# Designing a minibinder for a Dyadobacter RelE/ParE toxin

A surface that mixes greasy and charged side chains poses a double problem: a binder must shield the nonpolar parts from water without stranding the polar ones. The site here, on a type II toxin-antitoxin system RelE/ParE family toxin from Dyadobacter, is such a surface.

Target sequence: MSYEIKWTPLAKDNYSETVSYIYDTWGEVSAEKFTDDLEASLKNRERFHFLGKPYALLPSVRELVLGKHQSLFYTVFENSVLILNLIDSRRKV

Starting binder, 89 residues: MSEEEKEKIVEKILKIFKENGIDDPNYDEDSIEEIFKNEGMEVYVQSDDDIKVFTLIPEDKKYKVIVYAIEKDGKLAQVGLIIREIEEE

Backbone model:
Amino acid sequence: MSYEIKWTPLAKDNYSETVSYIYDTWGEVSAEKFTDDLEASLKNRERFHFLGKPYALLPSVRELVLGKHQSLFYTVFENSVLILNLIDSRRKV
Amino acid sequence: MSEEEKEKIVEKILKIFKENGIDDPNYDEDSIEEIFKNEGMEVYVQSDDDIKVFTLIPEDKKYKVIVYAIEKDGKLAQVGLIIREIEEE
């Protein structure tokens, strides 16, 4: 059963800022690769939402590591995967 | 910040949302916001459809707590949070 992907407004904003940062720093090809890789990872979570690492303090929250410095946090509510935040460890967001 | 400190913060914040949201038939986002502001926190709220995100920054600004809140039928249905430490320069 495929779950719907939903985004919090915070996660949408942080995603947009991350893509803009990559575009400004490394250009369009890098930004497109990041968005394509993220989309593929989220598509996998529509079917395998349980694969994310539980967040130690709140096990209902799961972490998807996107890279050395980026992680995406999500939870499952009803038939949806809710993207809570996208965090870059070098950015204060 | 220690895991013990994080657990205390989590417990306090979740208790406020439980007592004033999940268990309150007259849930009001502004009332919860005012409770945290009266404790000296900076409070930011973002909303989209049935999802609200509260960003809470205590007075010492050592960390922020991002609380996601899912509403259903005008009531608070689910709450969870993520704590992020604020790095000082």

All structures and binding effects here are computed estimates that only experiments could confirm. Each mutant is built on, and compared with, the best design so far, called the parent. Mutations always refer to the binder. The starting design cannot be placed reliably on the target.

## The first helix and the sheet

Does Lys6Met + Ile82Met + Glu87Asn help or harm binding?

It harms predicted binding. The mutations lie in the first helix, the fourth strand and the tail. Neither parent nor mutant docks convincingly, so contacts offer no explanation.

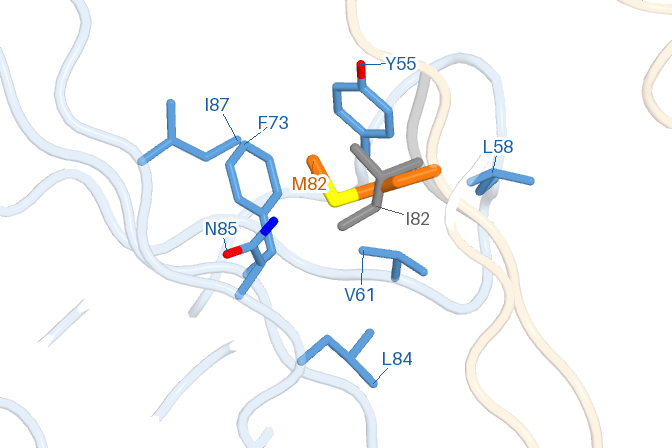
Ile82Met near target Tyr55 and Phe73, with the old side chain gray, the new one orange and target residues blue. Throughout, dashed lines are the polar contacts of just the one model drawn; some don't hold up in repeat predictions, and the text doesn't count them.

Is Lys6Ile + Ile51Met better than the parent, worse or the same?

Worse, by prediction. The helix loses a charge and the second strand trades a branched side chain for a flexible one, but the binder's placement remains uncertain.

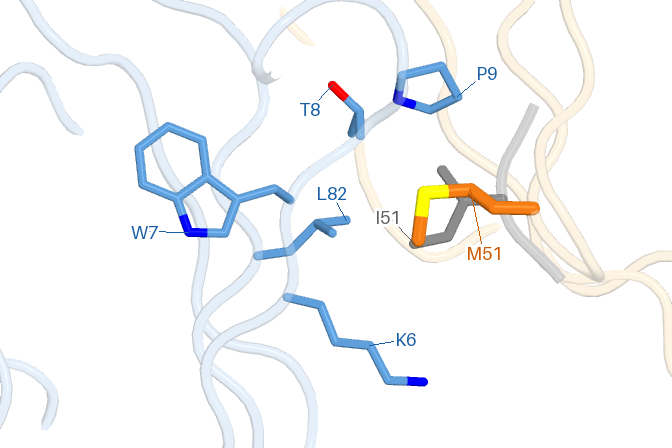
Ile51Met with target Thr8, Pro9 and Leu82.

Is Tyr68Lys + Gln78Asn going to bind worse?

Yes, it is predicted to. The third strand exchanges a ring for a positive charge, and an amide on the fourth shortens. Without a dependable complex, neither can be blamed.

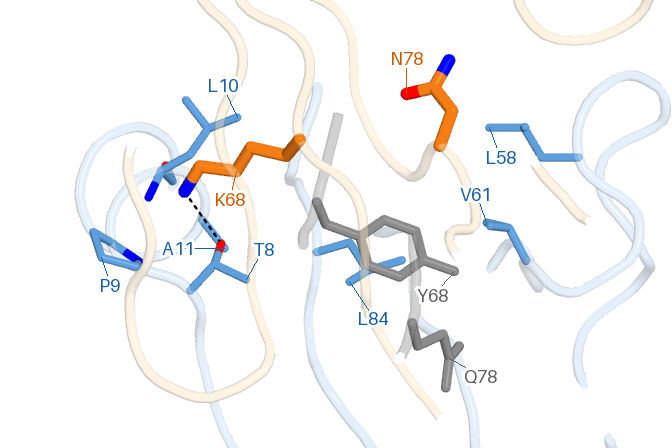
Tyr68Lys + Gln78Asn with target Thr8, Leu10, Leu58 and Leu84.

With Asp48Phe + Leu81Arg, does the binder hold on any differently?

Yes, its modelled hold weakens. An acid on the first strand turns aromatic and a leucine on the fourth turns basic, again with no trustworthy interface to inspect.

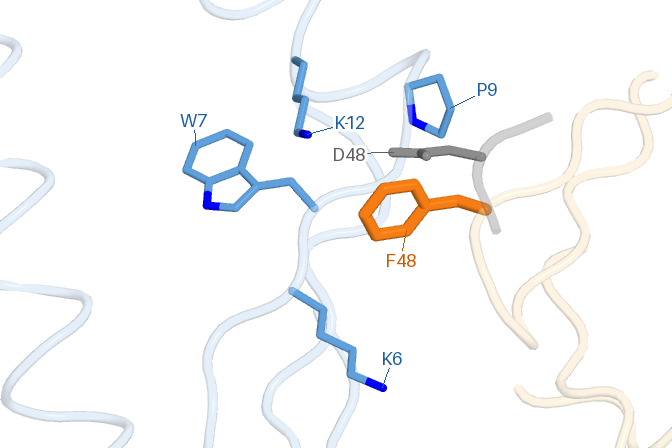
Asp48Phe with target Pro9 and Lys12.

Would dropping Lys6Tyr + Leu14Met mean missing a better binder?

No, predicted binding declines. Both mutations are in the first helix, and the docking stays unresolved. The starting design remains the parent.

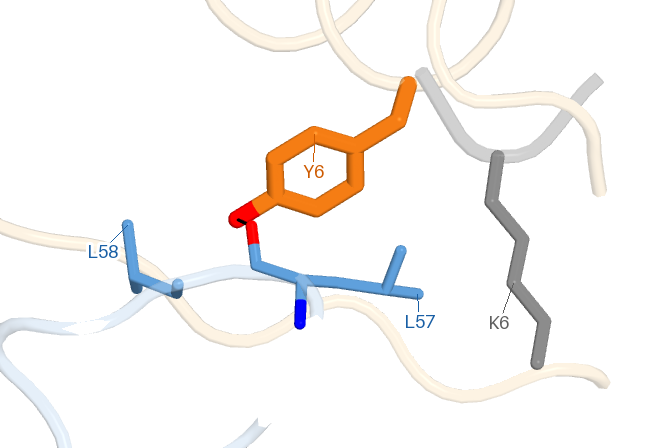
Lys6Tyr with target Leu57 and Leu58.

## The tail and the strands

Does Glu89Gln help or harm?

It helps predicted binding and becomes the parent. The binder now has a credible placement, with its terminal Gln89 grazing target Lys92. That faint contact explains little, but removing a negative charge from this acidic tail may make it easier to lay against the target.

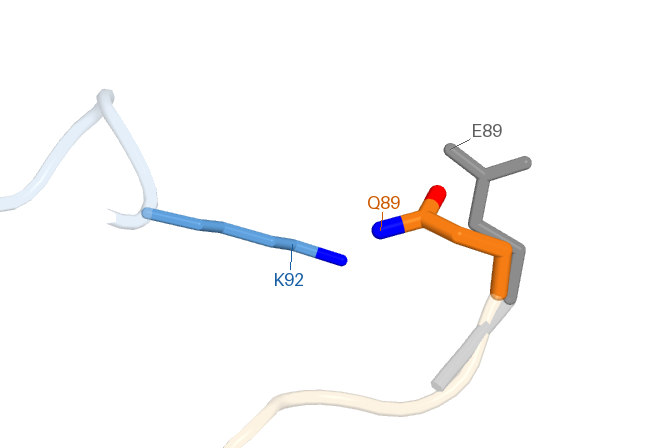
Glu89Gln with target Lys92.

Is Tyr44Lys + Ile82Met better, worse or the same?

Better in the prediction, and both are carried forward. Position 44, on the first strand, makes no lasting contact either way. Binder Ile82 rests against target Tyr55 and Phe73, while Met82 keeps only Phe73. Binder Val79 gains target Phe77, but contacts with target Leu57, Thr75 and Leu82 disappear. These shifts do not explain the gain.

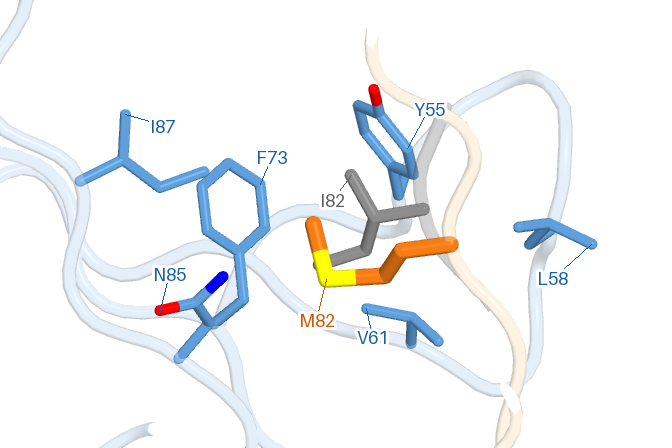
Ile82Met with target Tyr55, Val61 and Phe73.

Will Lys6Thr + Asp48Ser + Leu81Ile bind worse?

Yes, the prediction is worse, and reliable docking is lost. In the parent, Lys6 brushes target Leu57, Leu81 lies against target Leu58, and Asp48 sits on target Pro9 while forming a salt bridge with target Lys12. Serine cannot supply that charge, a plausible cause, though the other mutations may contribute.

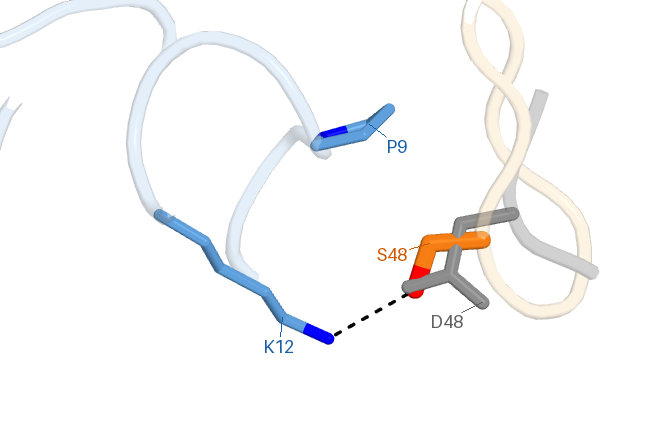
Asp48Ser with target Pro9 and Lys12.

Does Ile32Val + Tyr68Phe change the binder's hold?

Yes, it is predicted to hold on better, and becomes the parent. Position 32, in the second helix, stays off the target. Phe68 retains tyrosine's contacts with target Thr8, Leu10 and Leu84, but gives up a hydrogen bond to the Leu84 backbone. The ring may matter more than the hydroxyl on this greasy patch, although Val32 could share the credit.

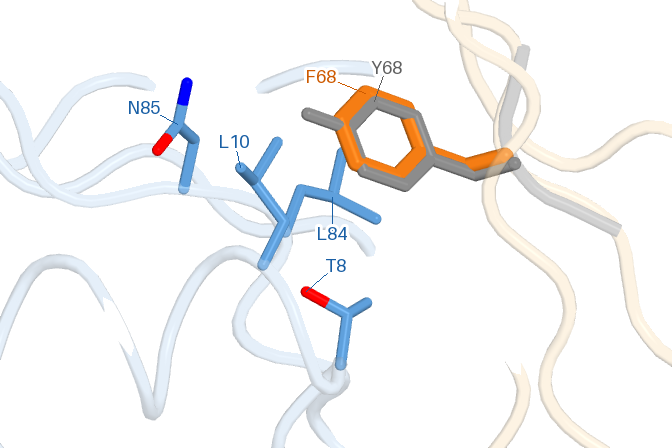
Tyr68Phe with target Thr8, Leu10 and Leu84.

Would leaving out Ile70Phe + Arg84Met cost us a better binder?

No, computed binding falls. Position 70 meets target Phe77 with either side chain. Met84 still leans on target Ile87 but cannot make arginine's hydrogen bond to the target Val93 backbone, and binder Val79 loses target Thr75. The missing polar link may be responsible, or the bulkier ring may fit poorly.

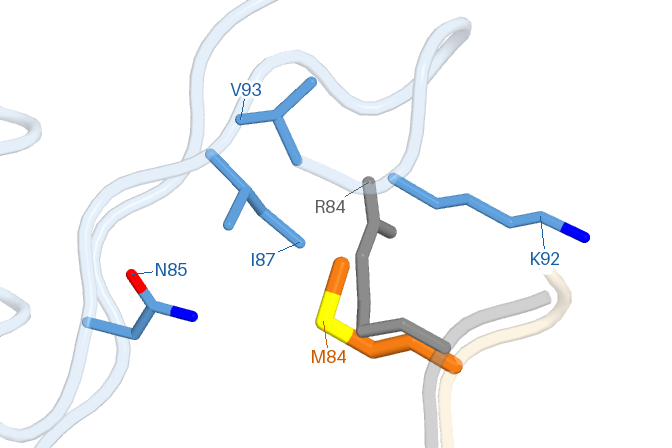
Arg84Met with target Ile87 and Val93.

## The rim and the hydrophobic center

Does Val10Ala + Lys12Glu + Ile83Val help or harm?

Neither, really, in the prediction, so the parent stays. Helix positions 10 and 12 do not engage the target, and position 83 only skims target Tyr55 with either side chain.

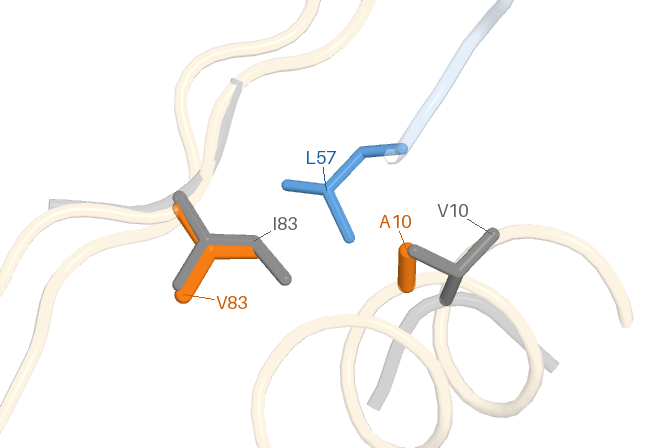
Ile83Val + Val10Ala with target Leu57.

Is Asp48Glu better, worse or the same?

Predicted binding is about the same, and the parent is unchanged. Glutamate preserves the contact with target Pro9 and the salt bridge with target Lys12, whose flexible side chain can probably accommodate either acid.

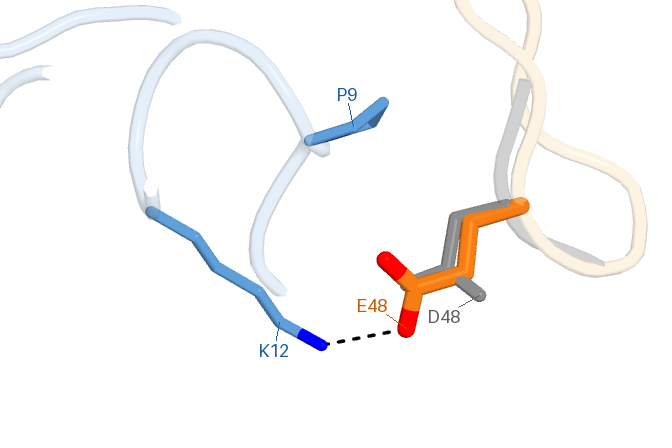
Asp48Glu with target Pro9 and Lys12.

Is Gln46Leu + Lys72Tyr + Met82Phe going to bind worse?

Yes, according to the prediction. Leu46 still covers target Pro9 and Leu10 but loses glutamine's hydrogen bond to target Asp13. Tyr72 reaches target Phe77, surrendering lysine's salt bridge with target Glu78. Phe82 spreads beyond target Phe73 to Tyr55, Val61 and Asn85. Elsewhere, target Leu82 gains a contact while Thr8 and Leu58 lose some. The added nonpolar contact apparently fails to repay these losses.

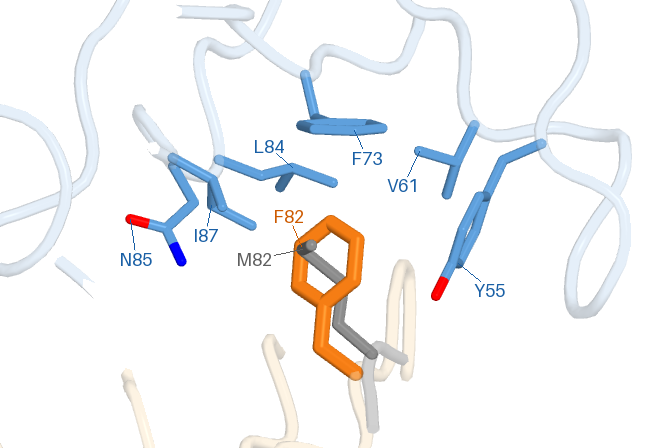
Met82Phe with target Tyr55, Val61, Phe73 and Asn85.

## The ends of the chain and the polar edges

With Glu3Met + Ile83Val + Glu87Asn, does the binder hold on differently?

Yes, its predicted hold is far better, and this mutant becomes the parent. Met3 settles against target Leu57, which glutamate merely grazes, a sensible nonpolar match. Val83 still skims target Tyr55.

In the tail, Glu87 only brushes target Lys92, whereas Asn87 forms a backbone-to-backbone hydrogen bond with target Val93. Binder Gln89 now meets target Asn14 and Ile87, and its backbone bonds to target Asn85. Binder Arg84 releases target Val93, and binder Val79 leaves target Thr75. Since Ile83Val also belongs to a neutral mutant, the helix contact and reseated tail are the likelier causes, though neither is isolated.

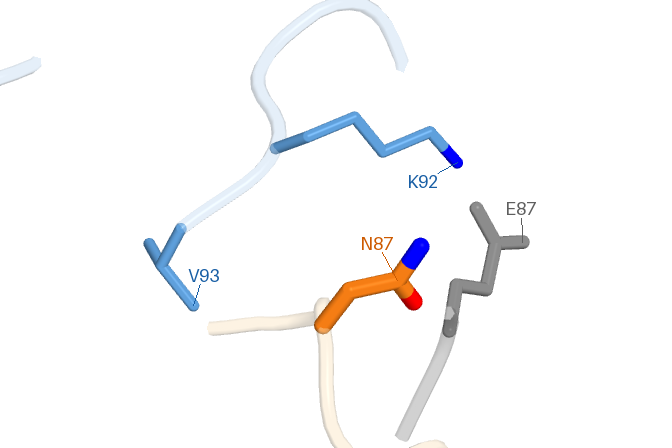
Glu87Asn with target Lys92 and Val93, the old binder overlaid on the new pose.

Would skipping Val45Ile + Lys52Tyr + Glu71Lys mean missing a better binder?

No, it is expected to bind about equally, and the parent stands. None of these strand positions steadily touches the target. Binder Val79 regains target Thr75, while binder Asp50 loses its salt bridge with target Lys6.

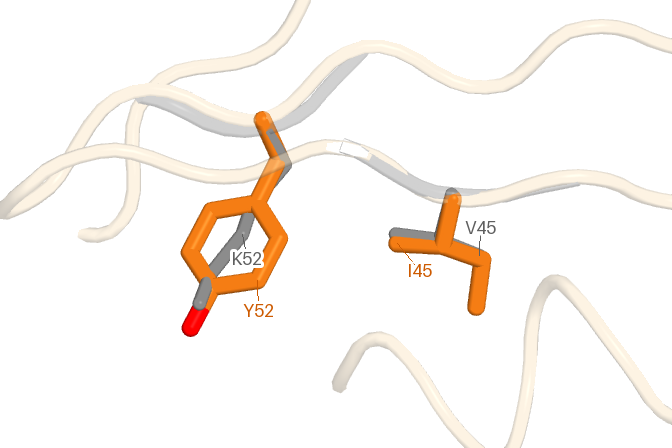
Val45Ile + Lys52Tyr, with no target residue near enough to draw.

Does Ile66Ala + Glu88Pro help or harm?

It greatly harms predicted binding. Binder Ile66 presses against target Leu10, which alanine scarcely reaches. Pro88 loses glutamate's light touch on target Val93, and its neighbors let go too: Asn87 from target Val93, and Gln89 from target Asn14 and Asn85. Proline's rigid backbone may derail the tail, and alanine probably leaves a gap.

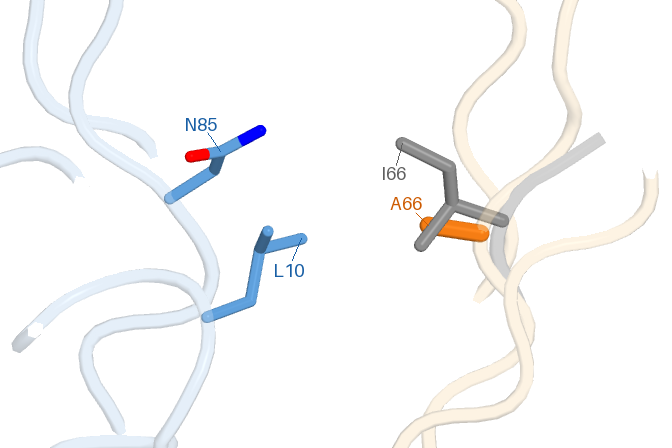
Ile66Ala with target Leu10 and Asn85.

Is Asp23Gly + Ser47Ala + Asp48Glu better, worse or the same?

Far worse, by prediction, and the contacts do not show why. Loop position 23 stays clear of the target, position 47 still grazes target Pro9, and Glu48 keeps target Pro9 and Lys12. Binder Val79 even regains target Thr75. Gly23 or Ala47 might unsettle the binder's own fold.

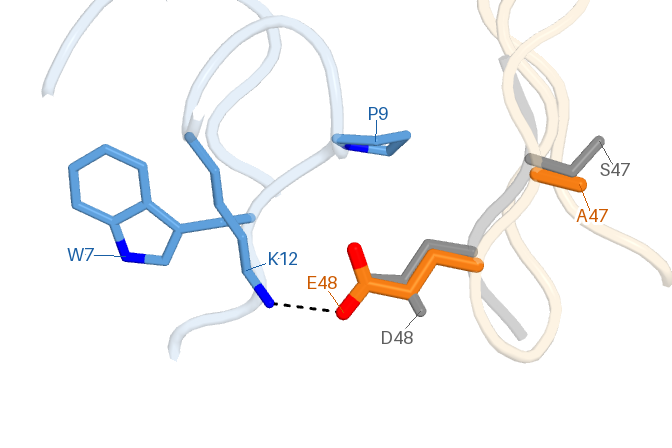
Asp48Glu + Ser47Ala with target Trp7, Pro9 and Lys12.

Will Asp48Glu alone bind worse than this parent?

No, about equally in the prediction, and it is not adopted. Glu48 keeps target Pro9 and the salt bridge, also lying against target Lys12, while binder Val79 touches target Thr75. The previous mutant's large loss therefore seems to involve Asp23Gly, Ser47Ala or both.

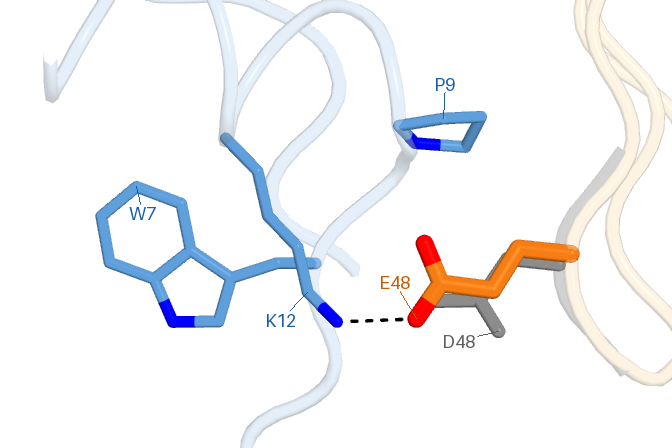
Asp48Glu with target Trp7, Pro9 and Lys12.

## The whole interface

The best design carries Glu3Met + Ile32Val + Tyr44Lys + Tyr68Phe + Ile82Met + Ile83Val + Glu87Asn + Glu89Gln. It docks with confidence and is predicted to bind far better than the starting design.

Final sequence: MSMEEKEKIVEKILKIFKENGIDDPNYDEDSVEEIFKNEGMEVKVQSDDDIKVFTLIPEDKKYKVIVFAIEKDGKLAQVGLMVREINEQ

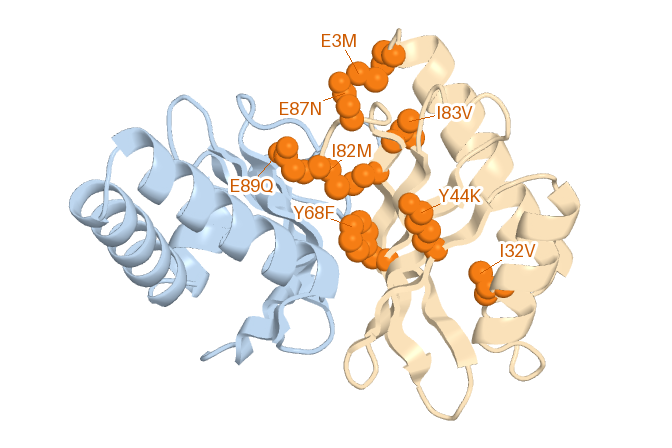
The final complex, with the target pale blue, the binder pale orange and side chains that differ from the start as orange spheres.

The predictions favor a nonpolar center. Binder Ile51, Val53, Ile66 and Phe68 cover the target patch of Thr8, Pro9, Leu10, Leu82 and Leu84. Binder Ile70 and Val79 meet target Phe77, Met82 meets target Phe73, and Met3 and Leu81 meet target Leu57 and Leu58.

At the rim they favor matched polar groups: either acid at binder position 48 for target Lys12, glutamine at 46 for target Asp13, and lysine at 72 for target Glu78. In the tail they favor neutral amides, with Asn87 pairing its backbone with target Val93 and Gln89 bonding to the backbone of target Asp88 and Arg91.

They disfavor replacing the polar partners with greasy side chains, shrinking binder Ile66, placing proline in the tail, and combining Asp23Gly with Ser47Ala. These warnings all come from mutants with several mutations, so each remains an inference.